# Nanobody substitutions against a putative quinol monooxygenase

The target is a putative quinol monooxygenase from Robiginitalea.

Target sequence: MKQLDATARFRIKPGQMEPFKKIAAQMIAAVQEKELGAGCLRYDWFYNEELSECLVREIYRDSAAVLQHMENVGPMLGQLLTISELSLQACGTPSEELKKASEGMAITYYHFEAGA

Starting nanobody, numbered sequentially along the chain: DVQLVESGGGLVQPGGSLRLSCAASGRGLRIFSSGWFRQAPGKEREFVVAINWLGQIKDAVSLEGRFTISRDNAKNTVYLQINSLRPEDTAVYYCASSTRLLIDRLDPEGSYDYWGQGTLVTVSS

Structure prediction before any mutation:
């Protein structure tokens, strides 16, 4: 399956929710400008303030779109990682290029088996 | 193919400053990490500084922070600011780039896929 469906979970440090949301808004704007209508099919940010957590639901047309996204948002993600911790799960089959580029990252891949 | 072209080298006085540029071009261009290396006459090429896709910077401790990397992703250009220049900084400076998101500092040359031709910096003595 070429399409990649990812969920990013951020655990936000105490007192950092508003700075986090400010950076998140910059990332959303960058995706809207460069990826909307091209490789990115979904980019939604969901918050649980009680748990100080954020889930980002992302869908990309293919691995090249994922790589484009990483290039587009990398520095802003770096800023988020100074005030939060990230875990990432992805459903689909990454290309060889994406696997090479993402070596050493904590990404859990799940391959497609069946669906409705 | 990706091509890297360094510019900005030349002759400078001790204590001076210089800014090198590395412009990347090519079809299918996708660079996540970039670095600078240098090679003095008769010596092996050595690591200077690198920046990864998150904007994290790692530099050679022996250079005492006198070398600063920056990046302009819109122009596909990486810069090296060299301050407080010394005669021992005389070298050919090479730009390198990688399709990997993470660079291994212990084997930095092995992490890079593309290399420029180099630009000469000469610090008068």
């Amino acid at each position: 399956m070429k399409q990649l469906d990812a969920t990013a979970r951020f655990r936000i440090k105490p007192g950092q929710m508003e700075p986090f949301k400010k950076i998140a808004a910059q990332m959303i704007a960058a995706v809207q400008e460069k990826e909307l209508g091209a490789g990115c099919l979904r980019y939604d940010w969901f918050y649980n303030e009680e748990l100080s957590e954020c889930l980002v639901r992302e869908i990309y047309r293919d691995s090249a779109a994922v790589l484009q996204h990483m290039e587009n948002v990398g520095p802003m993600l770096g800023q988020l990682l100074t005030i939060s911790e990230l875990s990432l799960q992805a459903c689909g089959t990454p290309s060889e290029e994406l696997k090479k580029a993402s070596e050493g990252m904590a990404i859990t891949y799940y391959h497609f088996e069946a669906g409705a | 193919d990706v091509q890297l072209v360094e510019s900005g080298g030349g002759l400078v006085q001790p204590g001076g400053s210089l800014r090198l540029s590395c412009a990347a071009s090519g079809r299918g261009l996708r660079i996540f990490s970039s670095g600078w290396f240098r090679q003095a006459p008769g010596k092996e090429r050595e690591f200077v500084v690198a920046i990864n896709w998150l904007g994290q910077i790692k530099d050679a401790v022996s250079l005492e922070g006198r070398f600063t990397i920056s990046r302009d992703n819109a122009k596909n250009t990486v810069y090296l600011q060299i301050n407080s220049l010394r005669p021992e900084d005389t070298a050919v400076y090479y730009c390198a780039s990688s399709t990997r998101l993470l660079i291994d500092r212990l084997d930095p040359e092995g992490s890079y896929d593309y290399w420029g031709q180099g630009t000469l910096v000469t610090v008068s003595s």

None of these binders has been made or tested, so all structures and binding effects are predictions.

## Charged contacts in CDR1 and CDR3

The R30D mutant is predicted to bind more weakly than the starting design, which is our reference. In CDR1, the binder's Arg30 lies against target Leu67 and forms salt bridges with target Glu71 and Glu97. Aspartate puts a short, negative side chain near those glutamates, probably replacing attraction with repulsion. The mutant has no reliable modelled pose, and Arg30 stays.

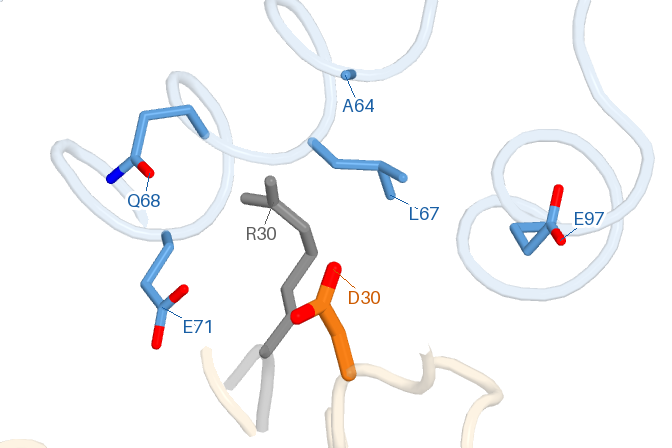
R30D near target Leu67, Glu71 and Glu97, with the old side chain in gray, the new one in orange and target residues in blue. The close-ups each come from a single predicted structure, whose polar contacts are dashed; the discussion ignores those that don't recur across predictions.

With D113A in CDR3, predicted binding is essentially unchanged. The binder's Asp113 forms a salt bridge with target Lys100, whereas alanine has no lasting contact with the target. Exposed ion pairs often contribute little because water solvates the separated charges well, which may be the case here. The reference keeps Asp113.

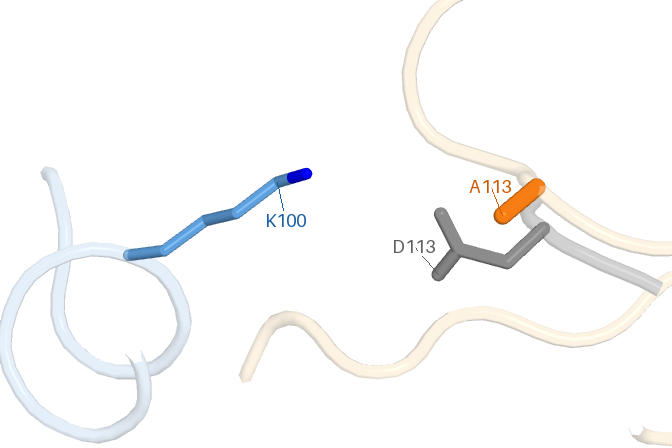
D113A beside target Lys100.

## Around target Met70 and Lys100

F32W is predicted to be harmless, though it offers no gain. The binder's Phe32, in CDR1, rests on target Leu67, Met70 and Glu71, and tryptophan covers the same residues. Elsewhere, binder Leu54 loses touch with target Leu81, and binder Leu102 with target Gly104. The site appears to have room for a larger aromatic ring without rewarding it, so phenylalanine is retained.

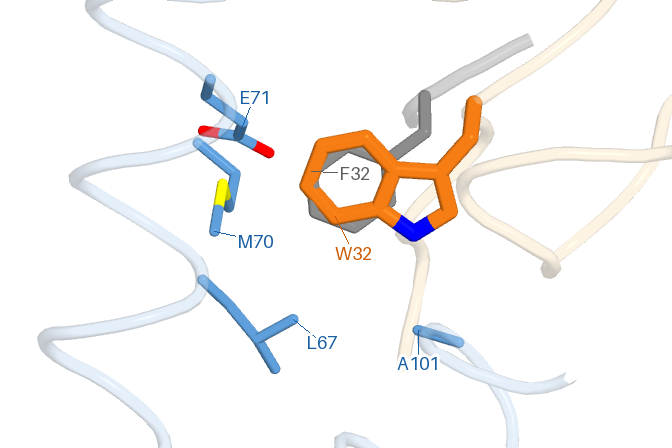
F32W against target Leu67, Met70 and Glu71.

At the same position, F32R is expected to reduce affinity sharply. The ring's contacts with target Leu67, Met70 and Glu71 give way to a complex that cannot be modelled with confidence. Arginine might look like a partner for Glu71, but the leucine and methionine make this a largely greasy patch. Covering it with a charged group is probably costly, and the substitution is dropped.

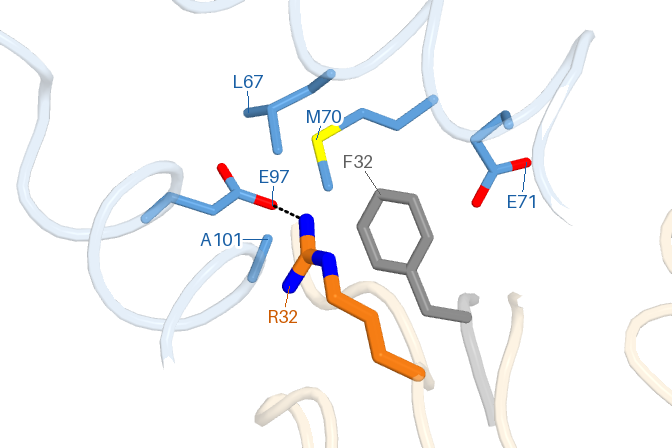
F32R with target Leu67, Met70, Glu71 and Glu97.

The CDR3 substitution T99E leaves predicted binding about where it was. The binder's Thr99 only grazes target Lys100 and Ala101, while the longer glutamate forms a salt bridge with that lysine. The result mirrors D113A: neither adding nor removing an ion pair with target Lys100 makes much difference. Thr99 remains.

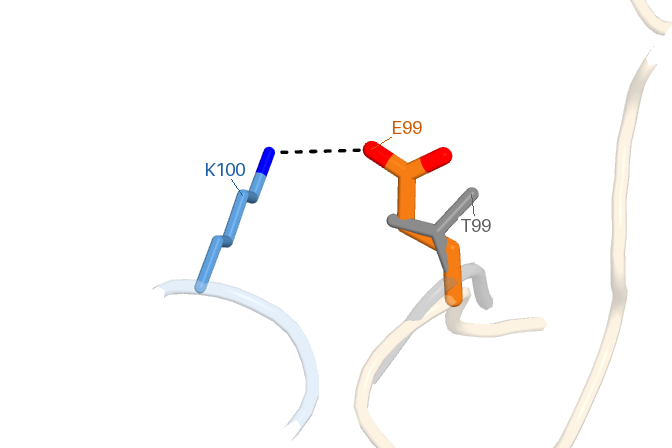
T99E next to target Lys100.

Back in CDR1, the F32T mutant scores below the reference for predicted binding. Threonine is small and partly polar, and it probably cannot span target Leu67, Met70 and Glu71 as phenylalanine does, although the pose is too uncertain to show this. Taken together, the variants at position 32 suggest a need for a broad aromatic surface. Phe32 is kept.

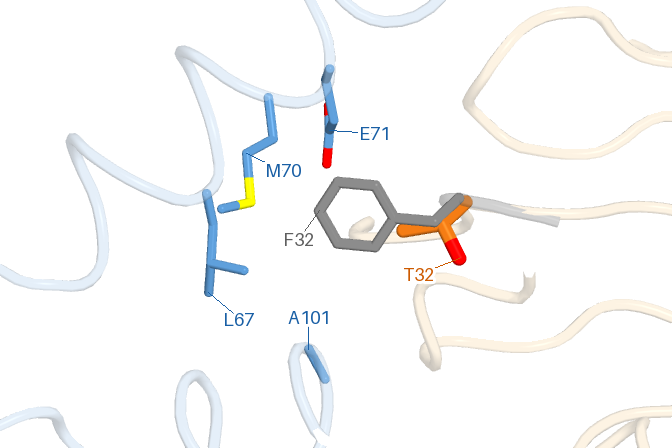
F32T near target Leu67, Met70 and Glu71.

## Along the CDR3 loop

L101R is predicted to be very harmful. The binder's Leu101 nestles among target Met70, Ala101, Ser102 and Met105, and its backbone hydrogen-bonds to that of target Ala101. With arginine, no dependable pose emerges. A long, charged side chain is a poor match for a site lined by methionines, and displacing the loop could cost the backbone bond too. The reference is unchanged.

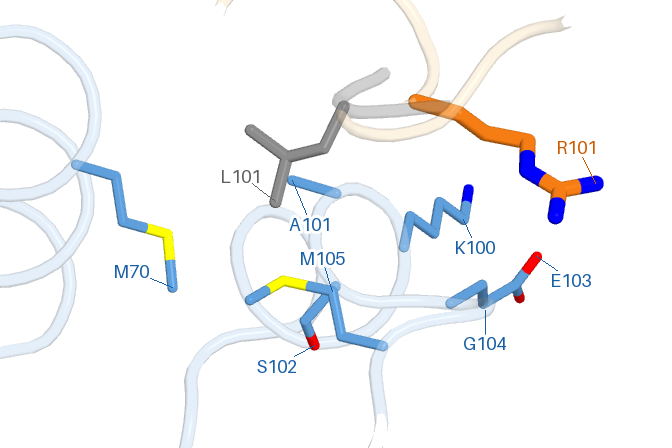
L101R among target Met70, Ala101, Ser102 and Met105.

The L101Y mutant is also predicted to bind much more weakly. Again the model cannot place the binder reliably, so nothing can be said about which of leucine's contacts survive. Tyrosine is uncharged, which suggests that charge alone does not explain this position's sensitivity. Both replacements are bigger and more polar than leucine, and the space between target Met70 and Met105 may only suit a compact hydrocarbon. Leu101 stays.

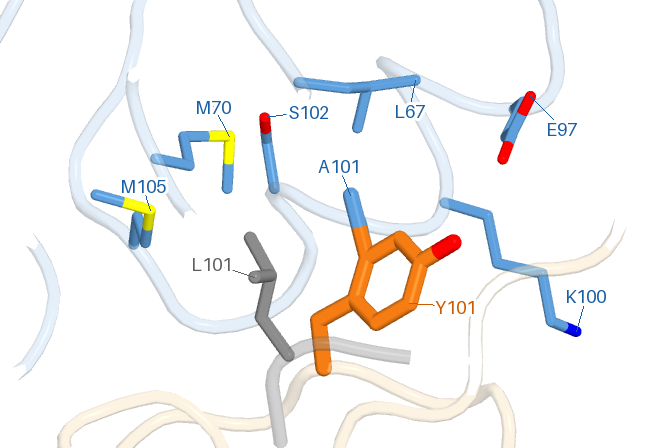
L101Y among target Met70, Ala101, Ser102 and Met105.

R105G, further along CDR3, is expected to enhance affinity. Neither arginine nor glycine at binder position 105 has a persistent contact with the target, and the only contact change is that binder Leu102 leaves target Gly104. The contacts therefore do not explain the gain. Glycine allows backbone angles that other residues disfavor and might let the loop settle more comfortably, but that is conjecture. This mutant becomes the reference.

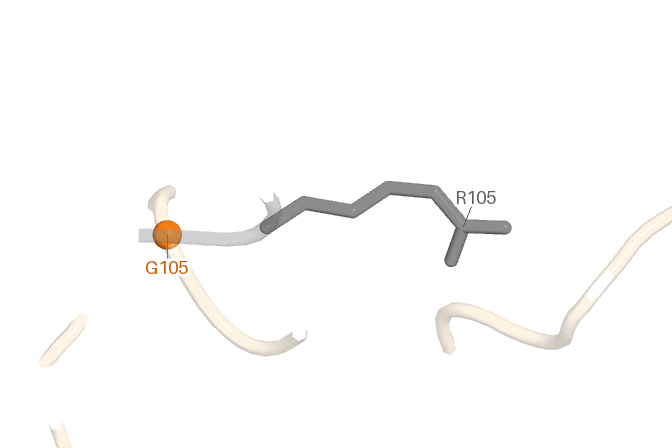
R105G, with the old binder laid onto the new pose and no target residue close enough to draw.

On that background, predicted binding is reduced by I103V. The binder's Ile103 brushes target Met105, and valine, shorter by a methyl group, no longer holds any contact. Binder Leu102 moves against Met105 instead, apparently without making up the difference. Isoleucine's extra reach may matter, or it may help shape the loop, since such a light contact is a thin explanation by itself. Ile103 is retained.

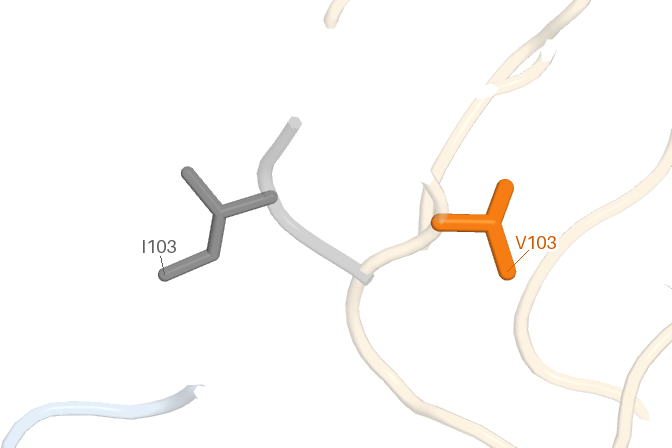
I103V, with the old binder laid onto the new pose and no target residue near enough to show.

## CDR1 and CDR2 against the target's helices

L54V in CDR2 is expected to reduce affinity. The binder's Leu54 lies along a helical stretch made up of target Gly74, Leu77, Gly78 and Leu81, and valine touches the same residues, so the difference is not one of partners. Glycines leave a shallow hollow on a helix, and leucine may fill it more snugly than the shorter, beta-branched valine. The reference keeps leucine.

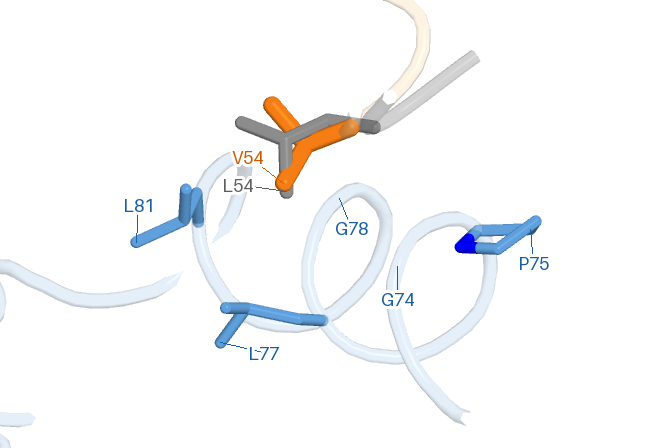
L54V against target Gly74, Leu77, Gly78 and Leu81.

The CDR1 mutant L29S is predicted to bind more tightly. The binder's Leu29 has no stable contact with the target, whereas serine sits against target Glu97. Next door, binder Arg30 gains close contact with target Glu71 and a hydrogen bond from its backbone to Glu97. A small polar residue plausibly lets the loop approach this acidic surface more closely than leucine does. L29S joins R105G in the reference.

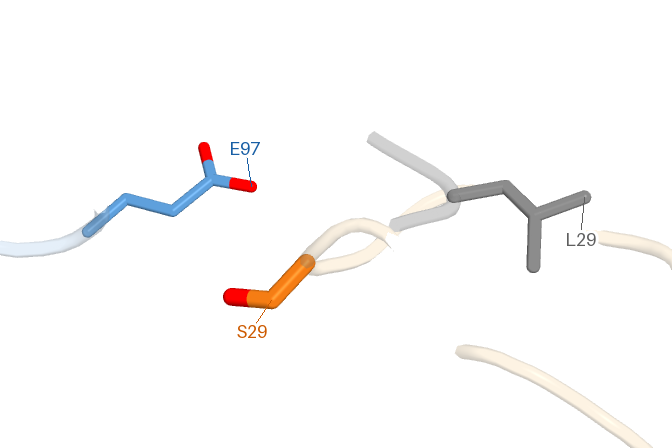
L29S beside target Glu97, with the old binder laid onto the new pose.

Predicted binding is improved by G55D in CDR2. The binder's Gly55 makes no regular contact, while aspartate rests against target Pro75, extending the surface that CDR2 covers on the helix. Binder Arg30 gives up its close packing on target Glu71 at the same time. Because aspartate forms no salt bridge here, the benefit may come from the added contact or from a steadier loop rather than from its charge. The substitution is carried forward.

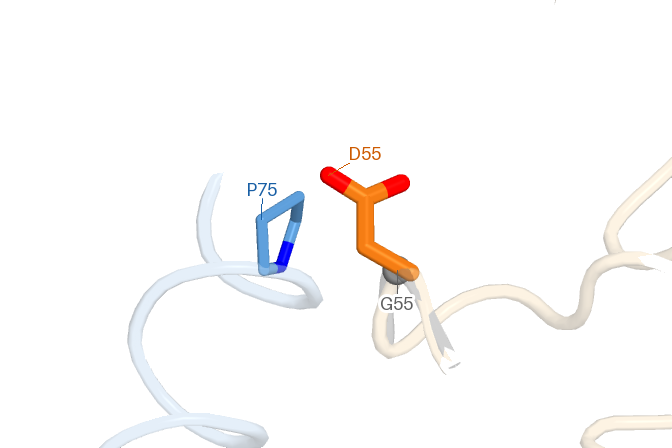
G55D against target Pro75.

## Arginines at the interface

R30A is expected to reduce affinity severely. In the current reference, the binder's Arg30 lies along target Leu67 and Gln68, hydrogen-bonds to Gln68, pairs with Glu71 and reaches Glu97 through a backbone hydrogen bond. Alanine manages only glancing contact with the two glutamates.

The losses spread across the binder's loops: Ser29 separates from target Glu97, Trp53 from target Met105, and Arg100 from target Glu103. Since neutral alanine is harmful as well as aspartate, repulsion cannot be the whole story at this position. Arginine's length and positive charge seem to help seat the entire binder, and it is kept.

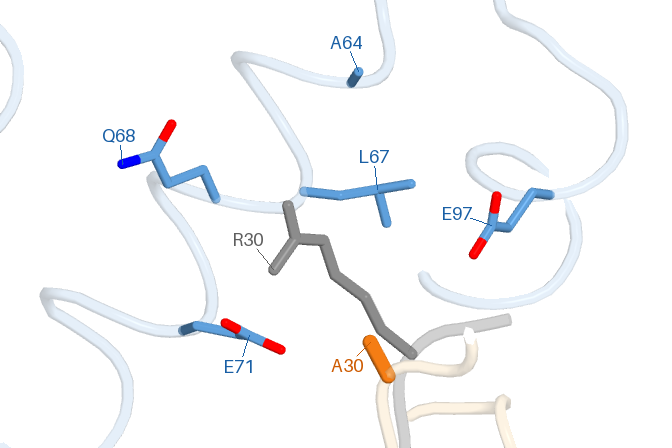
R30A near target Leu67, Gln68, Glu71 and Glu97.

In CDR3, the R100H mutant is predicted to bind far more weakly than the reference. The binder's Arg100, which formed a salt bridge with target Glu103 in the starting design, now lies against both Glu103 and target Lys100, despite sharing the lysine's charge. Histidine keeps contact with Lys100 and hydrogen-bonds to its backbone, but does not reach Glu103.

Binder Leu101 gains contact with target Ser102, yet the loop loses its backbone hydrogen bonds from binder Leu101 to target Met105 and from binder Ile103 to target Gly104. The long arginine probably holds CDR3 where those bonds can form, which would outweigh an awkward neighboring charge. Arg100 stays.

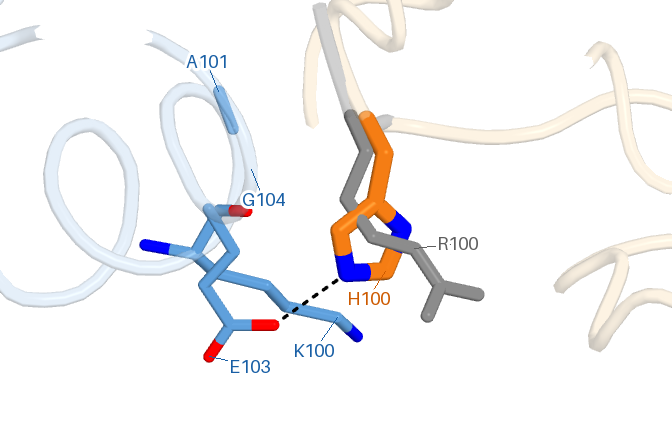
R100H near target Lys100, Ala101, Glu103 and Gly104.

## The resulting complex

The best design overall combines L29S, G55D and R105G. Its predicted binding is far better than that of the starting nanobody, and its interface is modelled with confidence.

Final sequence: DVQLVESGGGLVQPGGSLRLSCAASGRGSRIFSSGWFRQAPGKEREFVVAINWLDQIKDAVSLEGRFTISRDNAKNTVYLQINSLRPEDTAVYYCASSTRLLIDGLDPEGSYDYWGQGTLVTVSS

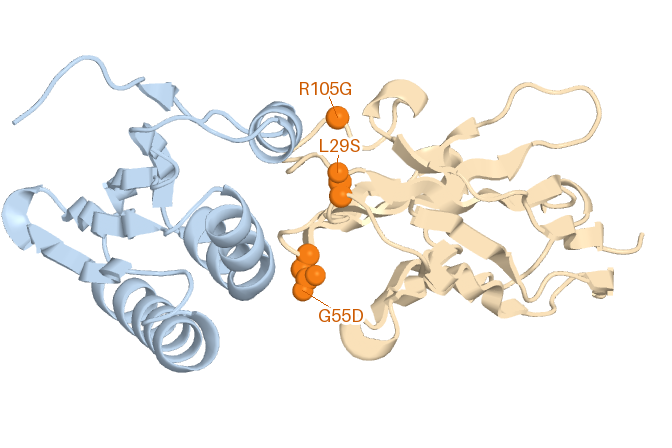
The whole final complex, with the target in pale blue, the binder in pale orange and the side chains that differ from the start as orange spheres.

## What this target wants from a binder

The predictions favor a hydrophobic center with specific polar contacts around it. Binder position 32 calls for an aromatic ring over target Leu67 and Glu71, with phenylalanine and tryptophan about equal. Leucine is preferred at binder position 101, between target Met70 and Met105, and at position 54, on the helix carrying target Gly74 and Gly78. Binder Trp53 also spans target Met70, Leu77 and Met105, although its importance is not probed by any substitution.

Around that center, the models favor binder Arg30 facing target Gln68, Glu71 and Glu97, along with binder Arg100 and Ile103 in a CDR3 that pairs its backbone with the target's. They also prefer serine at binder position 29 beside target Glu97, aspartate at 55 beside target Pro75, and glycine at 105, away from the contact surface.

The changes to avoid, going by the predictions, are arginine or threonine at binder position 32, bulky polar residues at 101, shorter replacements for either interface arginine, and trimming Leu54 or Ile103 to valine. Salt bridges to target Lys100 are predicted to matter little, so they are a poor place to look for extra affinity.